User: The target is an ATPase F1/V1/A1 complex alpha/beta subunit N-terminal domain-containing protein.

Target sequence: MEFPHLKKNLGCITQIIGPVLDVAFPPGKMPNIYNALVVKGRDTVGKEINVTCEVQQLLGNNHVRAVAMSATDGLTRGMEVIDTGAPLSVPVGGATLG

Starting antibody Fv, numbered sequentially along each chain: VH: QVQLVQSGAEVKKPGSSVKVSCKASGGSLSKPIISWVRQAPGQGLEWMGWIVPVIDMSNYAQKFQGRVIITADESSNTAYMELNSLKSEDTAVYYCAKDLYDKTSKRDHYIFYGLEIWGQGTMVTVSS VL: DIVLTQTPLSLPVSLGDQASISCRSSQSLLSSSGNTLLHWYLQKPGQSPKLLIYKASNRHSGVPDRFSGSGSGTDFTLKISRVEAEDLGVYFCSQTVRPLLTTFGAGTKLELK

The two are predicted to dock like this:
């Protein structure tokens, strides 16, 4: 909720296959490859869900394909996705750890 | 029920490559996530990476990044793992495995929980 | 990285004993949706691993009810109420909370005294 005056770029999940998400965004607002996306939502008991993903492919037709950095087990089609506008910043431990 | 049948054992020299196949029967590869896991003699299990065959998307453990290529051919219902620049420490049994499919979800999507079905394993021996 | 530490590495038993195997994680294995993504496998001699328990406490199809899993957060236990000969082998814990960093514990060998 920081920087509420800044325009949010919002999309929604259209498909989930394991750790891979397809996400639709408005025309003209497509995220770049490697942008960090954040899935926001609530599970079936109302618990807040917050899953970070990285854009890996641009699919055309206003869709991108992203890989989740954590488990997708509570995510559903239609959940809101926020494009952070920047690449994922990973301090230590993860796919990029050398 | 899906069964995974892997190619036979191989003996390789250091610096060469190996490509192990994993053929599914009794079901399609298109939906499940296929993982590759290896086990050096007398050692534990080491995850190498996965593929989502229907979208042809792979990801690899950092240790193998740049040396491993995981692919799938939907027409032959077969996944492959290729490991390049082999070293003696790559001597291991290589397994393919299919993720657990959760059919109880009302949202009907594939959930990556555990590895339900395992191939029989392929021994790869790297020696001079 | 998420490190899974199993204890003991070797567990000698007599048939009919109760057995308890520990898995400790360096980080919480709780998913954002509230599932505990810790799984248990048994590898019998000369065989591929087989899934026993998924999501900490759910027995996979065909697994006898003498097997039970418990724990949350970072500390997990697999319990066998009455060990039978078919239960001998190596038990591995595994986590899938980080799908790009799936890891296994080092294993616990359940063997006869």

All structures and binding changes here are computational predictions, not observations.

Round 1 is VH R107→F/VH Y113→V/VL L100→I. The arginine contacts target T76, the tyrosine target D73, and the leucine target V67 and M69. Would you keep this variant or drop it?

Model: Either way; predicted binding hardly shifts, so the start remains the running best. VH F107 meets target D73 and G74, VH V113 has no stable contact, and VL I100 keeps only target M69. Gains and losses may cancel.

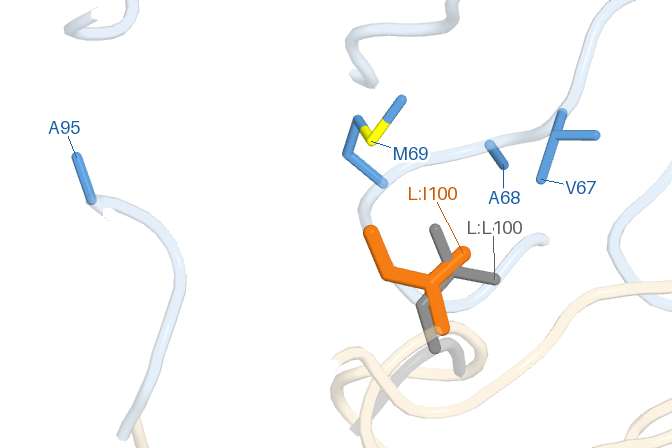
VL L100→I near target V67 and M69, with the old side chain gray, the new one orange and target residues blue. Throughout, dashed lines are the polar contacts of just the one model drawn; a bond that most other predictions lack is treated as absent in the text.

User: Round 2 is VL S31→R/L37→R/V97→W. The serine hydrogen-bonds to target D73, the leucine grazes target A71 and D73, and the valine pairs backbones with target A71. What do you expect this to do to binding?

Model: Probably weaken it greatly, as the variant has no reliable predicted pose. These bulky side chains may not fit around target A71 and D73.

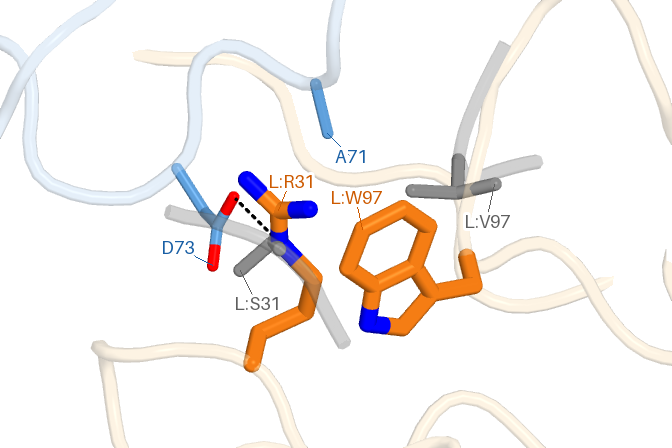
VL S31→R/V97→W beside target A71 and D73.

User: Round 3 is VH I55→N/Y110→T. The isoleucine rests against target V20 and R65, and the tyrosine pairs backbones with target G18. Is this likely to harm binding?

Model: No, it is predicted to help, and becomes the running best. VH N55 keeps those contacts and adds hydrogen bonds to target Q15 and R65. VH T110 retains the backbone bond, while VH H109 gains one with target I16. An amide plausibly suits this polar patch better than a hydrocarbon, though either substitution could be responsible.

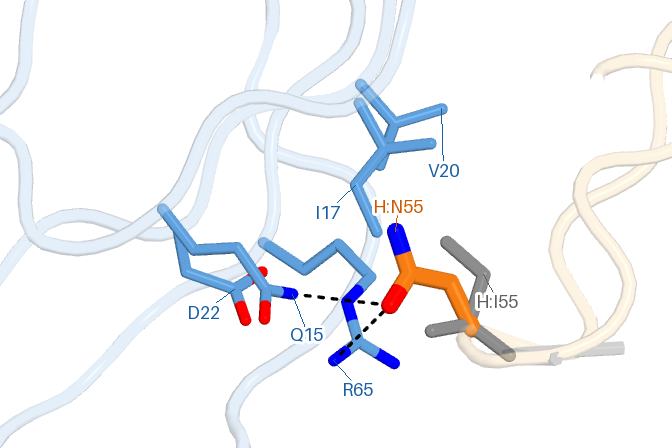
VH I55→N among target Q15, V20 and R65.

User: Round 4 is VL S31→N/L37→P, replacing the serine bonded to target D73 and the leucine skimming target A71 and D73. Claim: this binds better than the running best. Agree or disagree?

Model: Disagree; predicted binding is far worse. No dependable pose emerges. Asparagine may be too large for the serine's place, or proline may distort the loop.

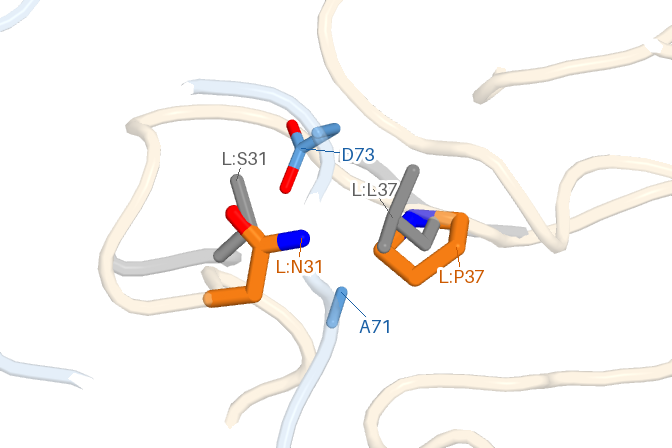
VL S31→N/L37→P laid onto the earlier design's pose, by target A71 and D73.

User: Round 5 is VH K31→L/D108→Y/T110→R. The lysine brushes target I17, the aspartate contacts target Q15 and forms a salt bridge with target R77, and the threonine pairs backbones with target G18. Keep or drop?

Model: Either way; modelled binding is similar, and the running best stands. VH L31 has no steady partner, while VH Y108 and R110 only graze target G18 and T76, respectively. VH M57 gains target Q57. The lost salt bridge appears dispensable.

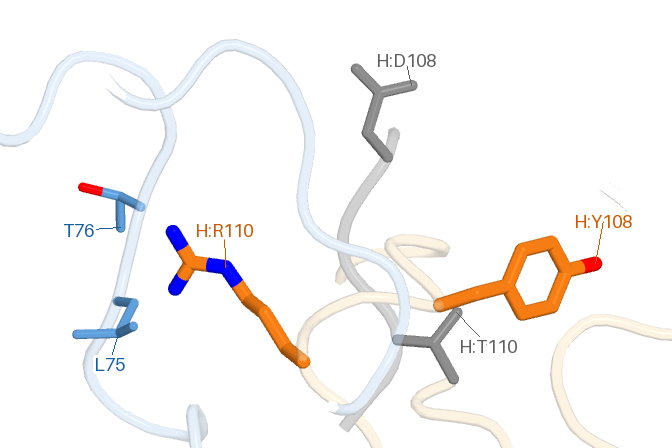
VH D108→Y/T110→R near target L75 and T76, with the old binder laid onto the new pose.

User: Round 6 is VH N55→D/D56→Q. The asparagine touches target V20 and hydrogen-bonds to target Q15 and R65; the aspartate just reaches target Q57. What should this do to binding, if anything?

Model: Probably nothing, by the prediction, so neither substitution carries forward. VH D55 keeps the bond to target Q15 and forms a salt bridge with target R65, but sits near target D22. Repulsion may offset the attraction.

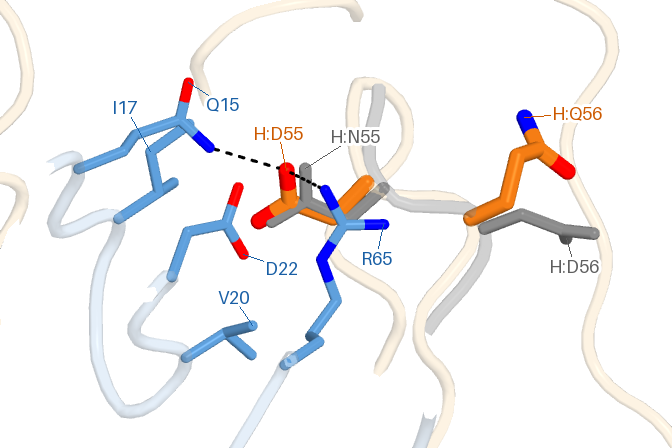
VH N55→D/D56→Q with target Q15, D22 and R65.

User: Round 7 is VH K31→Y/VL S31→N. The lysine lightly touches target I17, and the serine bonds to target D73. Is this likely to be harmful?

Model: Yes, a large loss is predicted, with no trustworthy pose. VH position 31 tolerates leucine in round 5, whereas both variants containing VL N31 fare badly, so suspicion falls on losing the serine.

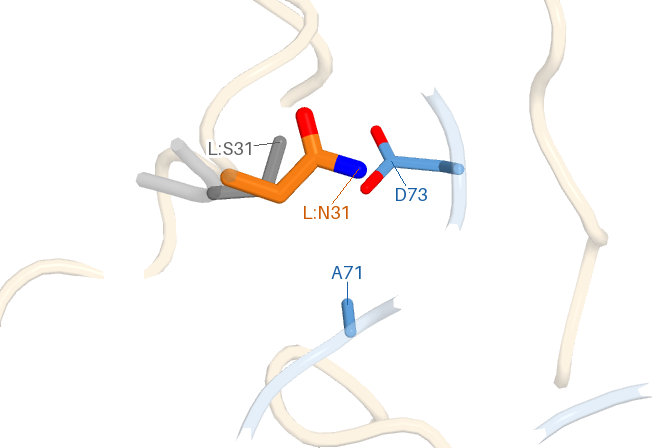
VL S31→N laid onto the earlier design's pose, beside target A71 and D73.

User: Round 8 is VH M57→T/VL S33→G/VL P99→L. The methionine contacts target V20, Q56 and V67, the serine hydrogen-bonds to target D73, and the proline lies against target P19, M69 and S70. Claim: this beats the running best. Agree?

Model: Agree; it is predicted to bind better and becomes the running best. VH T57 keeps only target V20, and VL G33 binds target D73 through its own backbone. VL L99 covers target P19, S70 and A71. Leucine may fit that surface better, and glycine may let its loop settle, but their contributions cannot be separated.

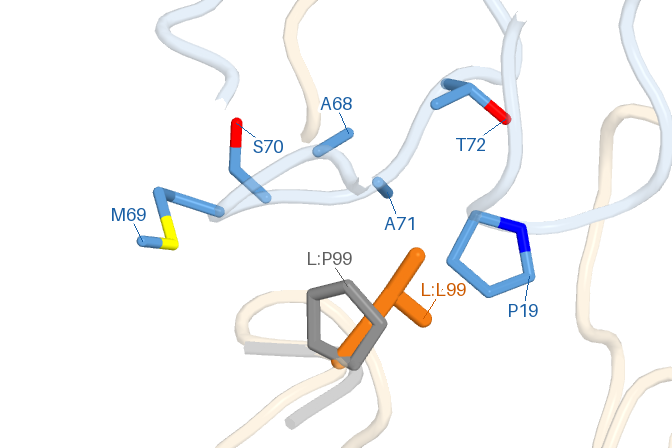
VL P99→L against target P19, M69, S70 and A71.

User: Round 9 is VH N55→I/VH T110→V/VL S32→W. The asparagine contacts target V20 and R65. The threonine now only skims target I16, G18 and T72, and the serine grazes target I49, V51 and the loop around D73. Keep or drop?

Model: Drop it; predicted binding suffers. VH I55 adds target I17, VH V110 pairs backbones with target I16 and G18, and VL W32 leans on target I49 and V51. However, VH V52 loses target P19 and V20, and VH I33 loses target G18, suggesting that the new contacts compromise the central fit.

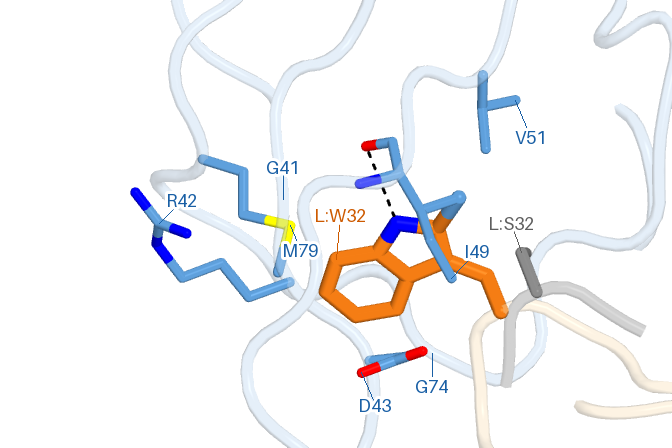
VL S32→W near target I49, V51 and G74.

User: Round 10 is VH R107→K/I111→R/F112→W. The arginine grazes target R77, the isoleucine contacts target D73, and the phenylalanine has no stable partner. What effect do you expect?

Model: Probably none; computed binding is about level, and the running best stays. VH R111 meets target G18 and VH W112 takes over target D73. VH K107 approaches target R77, where like charges may cancel any gain.

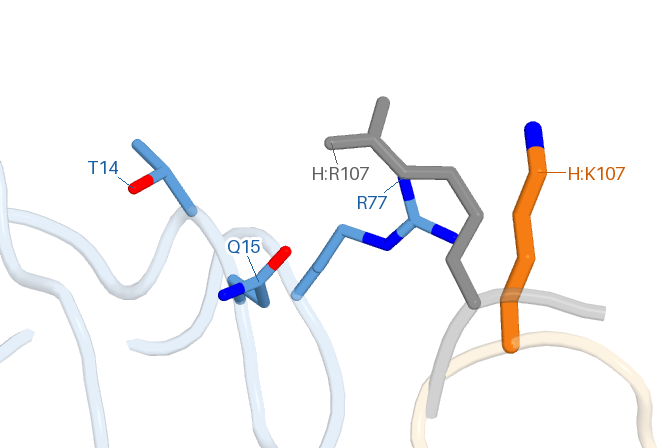
VH R107→K beside target T14, Q15 and R77.

User: Round 11 is VH S105→P/VH H109→I/VL L100→T. The serine makes no lasting contact, the histidine pairs backbones with target I16, and the leucine touches target M69. Is harm likely?

Model: No, a benefit is predicted, making this the running best. VH P105 still lacks a partner, VH I109 only brushes target I16, and VL T100 keeps target M69. VH R107 gains a hydrogen bond to the backbone of target D73. The contacts explain little; proline might steady CDR-H3.

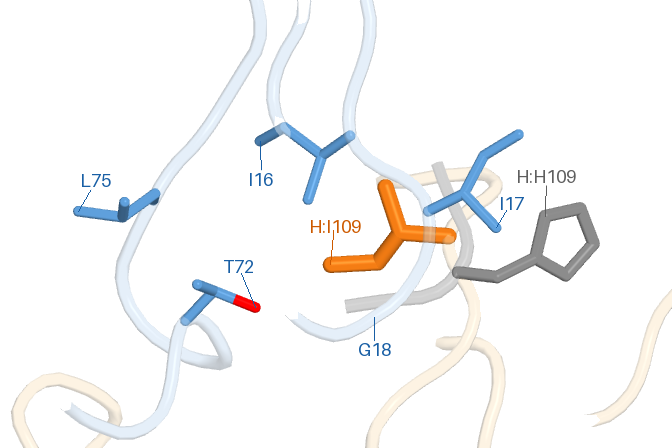
VH H109→I near target I16, T72 and L75.

User: Round 12 is VH W50→Y/VL S31→H/VL G33→K. The tryptophan spans target P19, V20 and V67, while the serine and glycine hydrogen-bond to target D73. Claim: this is a better binder. Agree or disagree?

Model: Disagree; it is predicted to bind far worse. VH Y50 retains only target P19. VL H31 and K33 bond to target A71 and D43, respectively, instead of D73. Reduced hydrophobic cover and a disrupted network around that aspartate are both plausible causes.

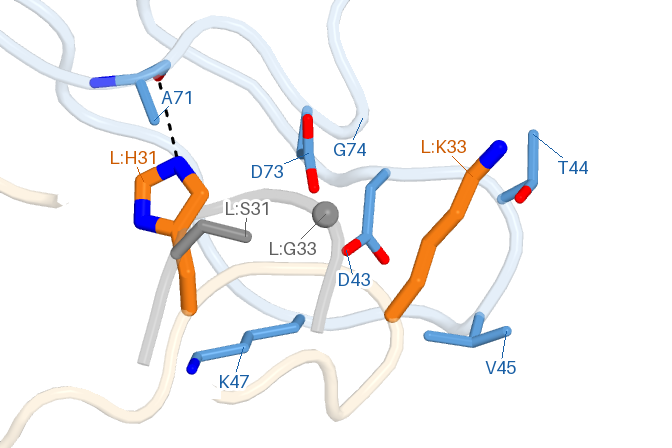
VL S31→H/G33→K with target D43, A71, D73 and G74.

User: Round 13 is VH I109→L/VL R98→P/VL L99→Y. The isoleucine grazes target I16, and the arginine target M69 and S70. The leucine contacts target P19 and S70 and pairs backbones with target M69. Keep or drop?

Model: Drop it; expected binding falls sharply, and the pose is uncertain. Proline may bend CDR-L3 away from its backbone partners, or tyrosine may be too bulky.

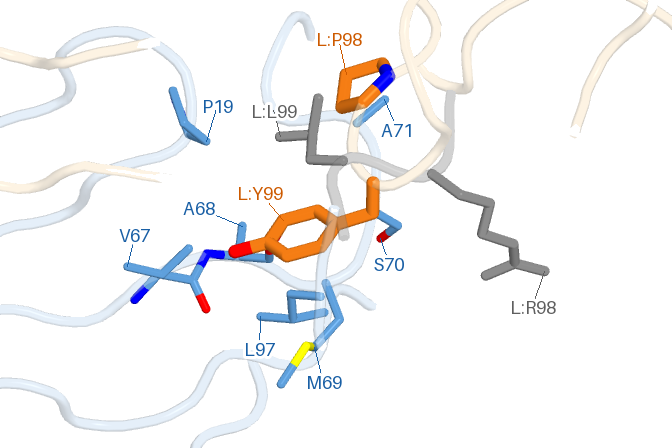
VL R98→P/L99→Y near target P19, M69 and S70.

User: Round 14 is VH D99→L/VL V97→L. The aspartate has no steady target contact, and the valine pairs backbones with target A71. What would this do to binding?

Model: Probably weaken it, according to the prediction. VL L97 keeps the backbone bond and VH F112 gains target I17, but VL S32 loses its bond to target A71. The cause is unclear; the aspartate may support its own loop's shape.

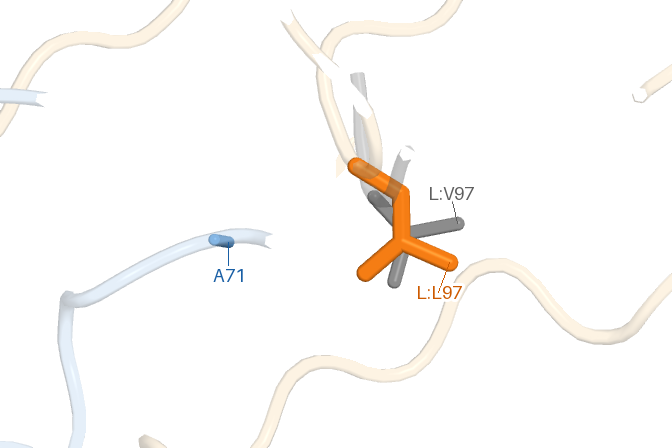
VL V97→L beside target A71.

User: Round 15 is VH N55→E/VH R107→H/VL R98→S. The asparagine contacts target V20 and R65. The VH arginine touches target T76 and bonds to the backbone of target D73 and L75; the VL arginine skims target M69 and S70. Is this likely to hurt?

Model: Yes, modelled binding weakens. VH E55 bonds to target Q15 and forms a salt bridge with target R65, but lies near the acidic target D22. VL S98 grazes target M69. VH H107 shifts to target I16 and T72, and VL G33 loses its bond to target D73. A looser hold on that loop may outweigh the gains.

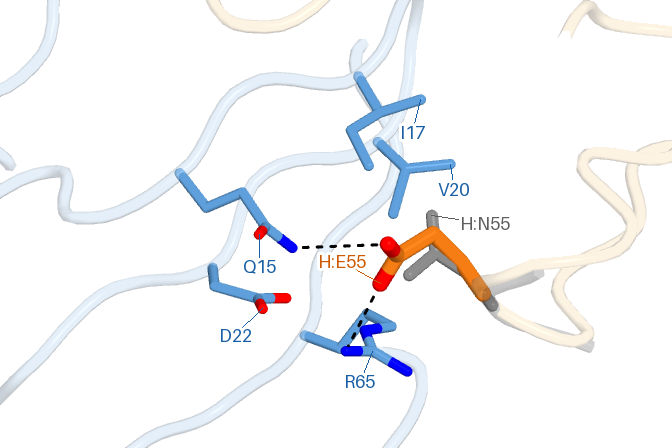
VH N55→E among target Q15, D22 and R65.

User: Round 16 is VH V52→L/VL L37→Y. The valine sits against target P19 and V20, and the leucine just reaches target A71. Claim: this improves on the running best. Agree?

Model: Disagree; predicted binding is worse. VH L52 trades target P19 for I17. VL Y37 hydrogen-bonds to target D73, but VH R107 and VL S32 lose their bonds to target D73 and A71, respectively. The larger residues may displace their neighbours.

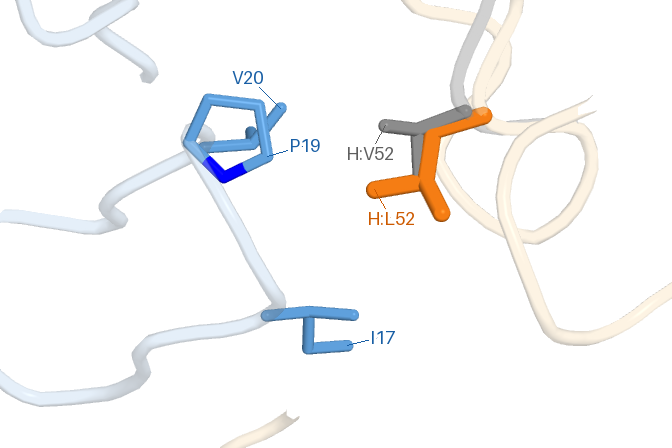
VH V52→L with target I17, P19 and V20.

User: Which design comes out best, and what does this target want?

Model: The round 11 design, predicted to bind far better than the start. It carries VH I55→N/M57→T/S105→P/H109→I/Y110→T and VL S33→G/P99→L/L100→T.

Its sequence: VH: QVQLVQSGAEVKKPGSSVKVSCKASGGSLSKPIISWVRQAPGQGLEWMGWIVPVNDTSNYAQKFQGRVIITADESSNTAYMELNSLKSEDTAVYYCAKDLYDKTPKRDITIFYGLEIWGQGTMVTVSS VL: DIVLTQTPLSLPVSLGDQASISCRSSQSLLSSGGNTLLHWYLQKPGQSPKLLIYKASNRHSGVPDRFSGSGSGTDFTLKISRVEAEDLGVYFCSQTVRLTLTTFGAGTKLELK

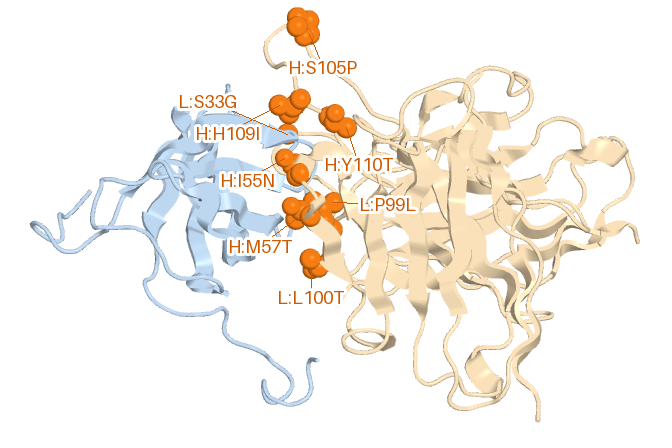
The whole final complex, with the target pale blue, the binder pale orange and side chains changed from the start as orange spheres.

The predictions favor hydrophobic cover over target P19, V20 and V67, centred on VH W50 and supported by VH I33, VH V52 and VL L99. Beside target R65, they favor a short polar residue at VH 55: asparagine, with aspartate apparently tolerated.

Along the target loop from M69 to L75, they favor hydrogen bonds. Compact VL S31, S32, G33 and N35 surround target D73 and its neighbours, VL V97 and L99 pair with the loop's backbone, and VH R107 reaches it too, though that arginine is sometimes replaceable.

Because the substitutions come in groups, individual preferences remain inferences. The clearest warning is against enlarging VL S31, since every such variant is predicted to bind far worse. Replacing VL L37, enlarging VL V97 or VH V52, shrinking VH W50, and putting proline and tyrosine at VL 98 and 99 also accompany predicted losses. Preserving the existing fit generally fares better than adding bulk or a salt bridge.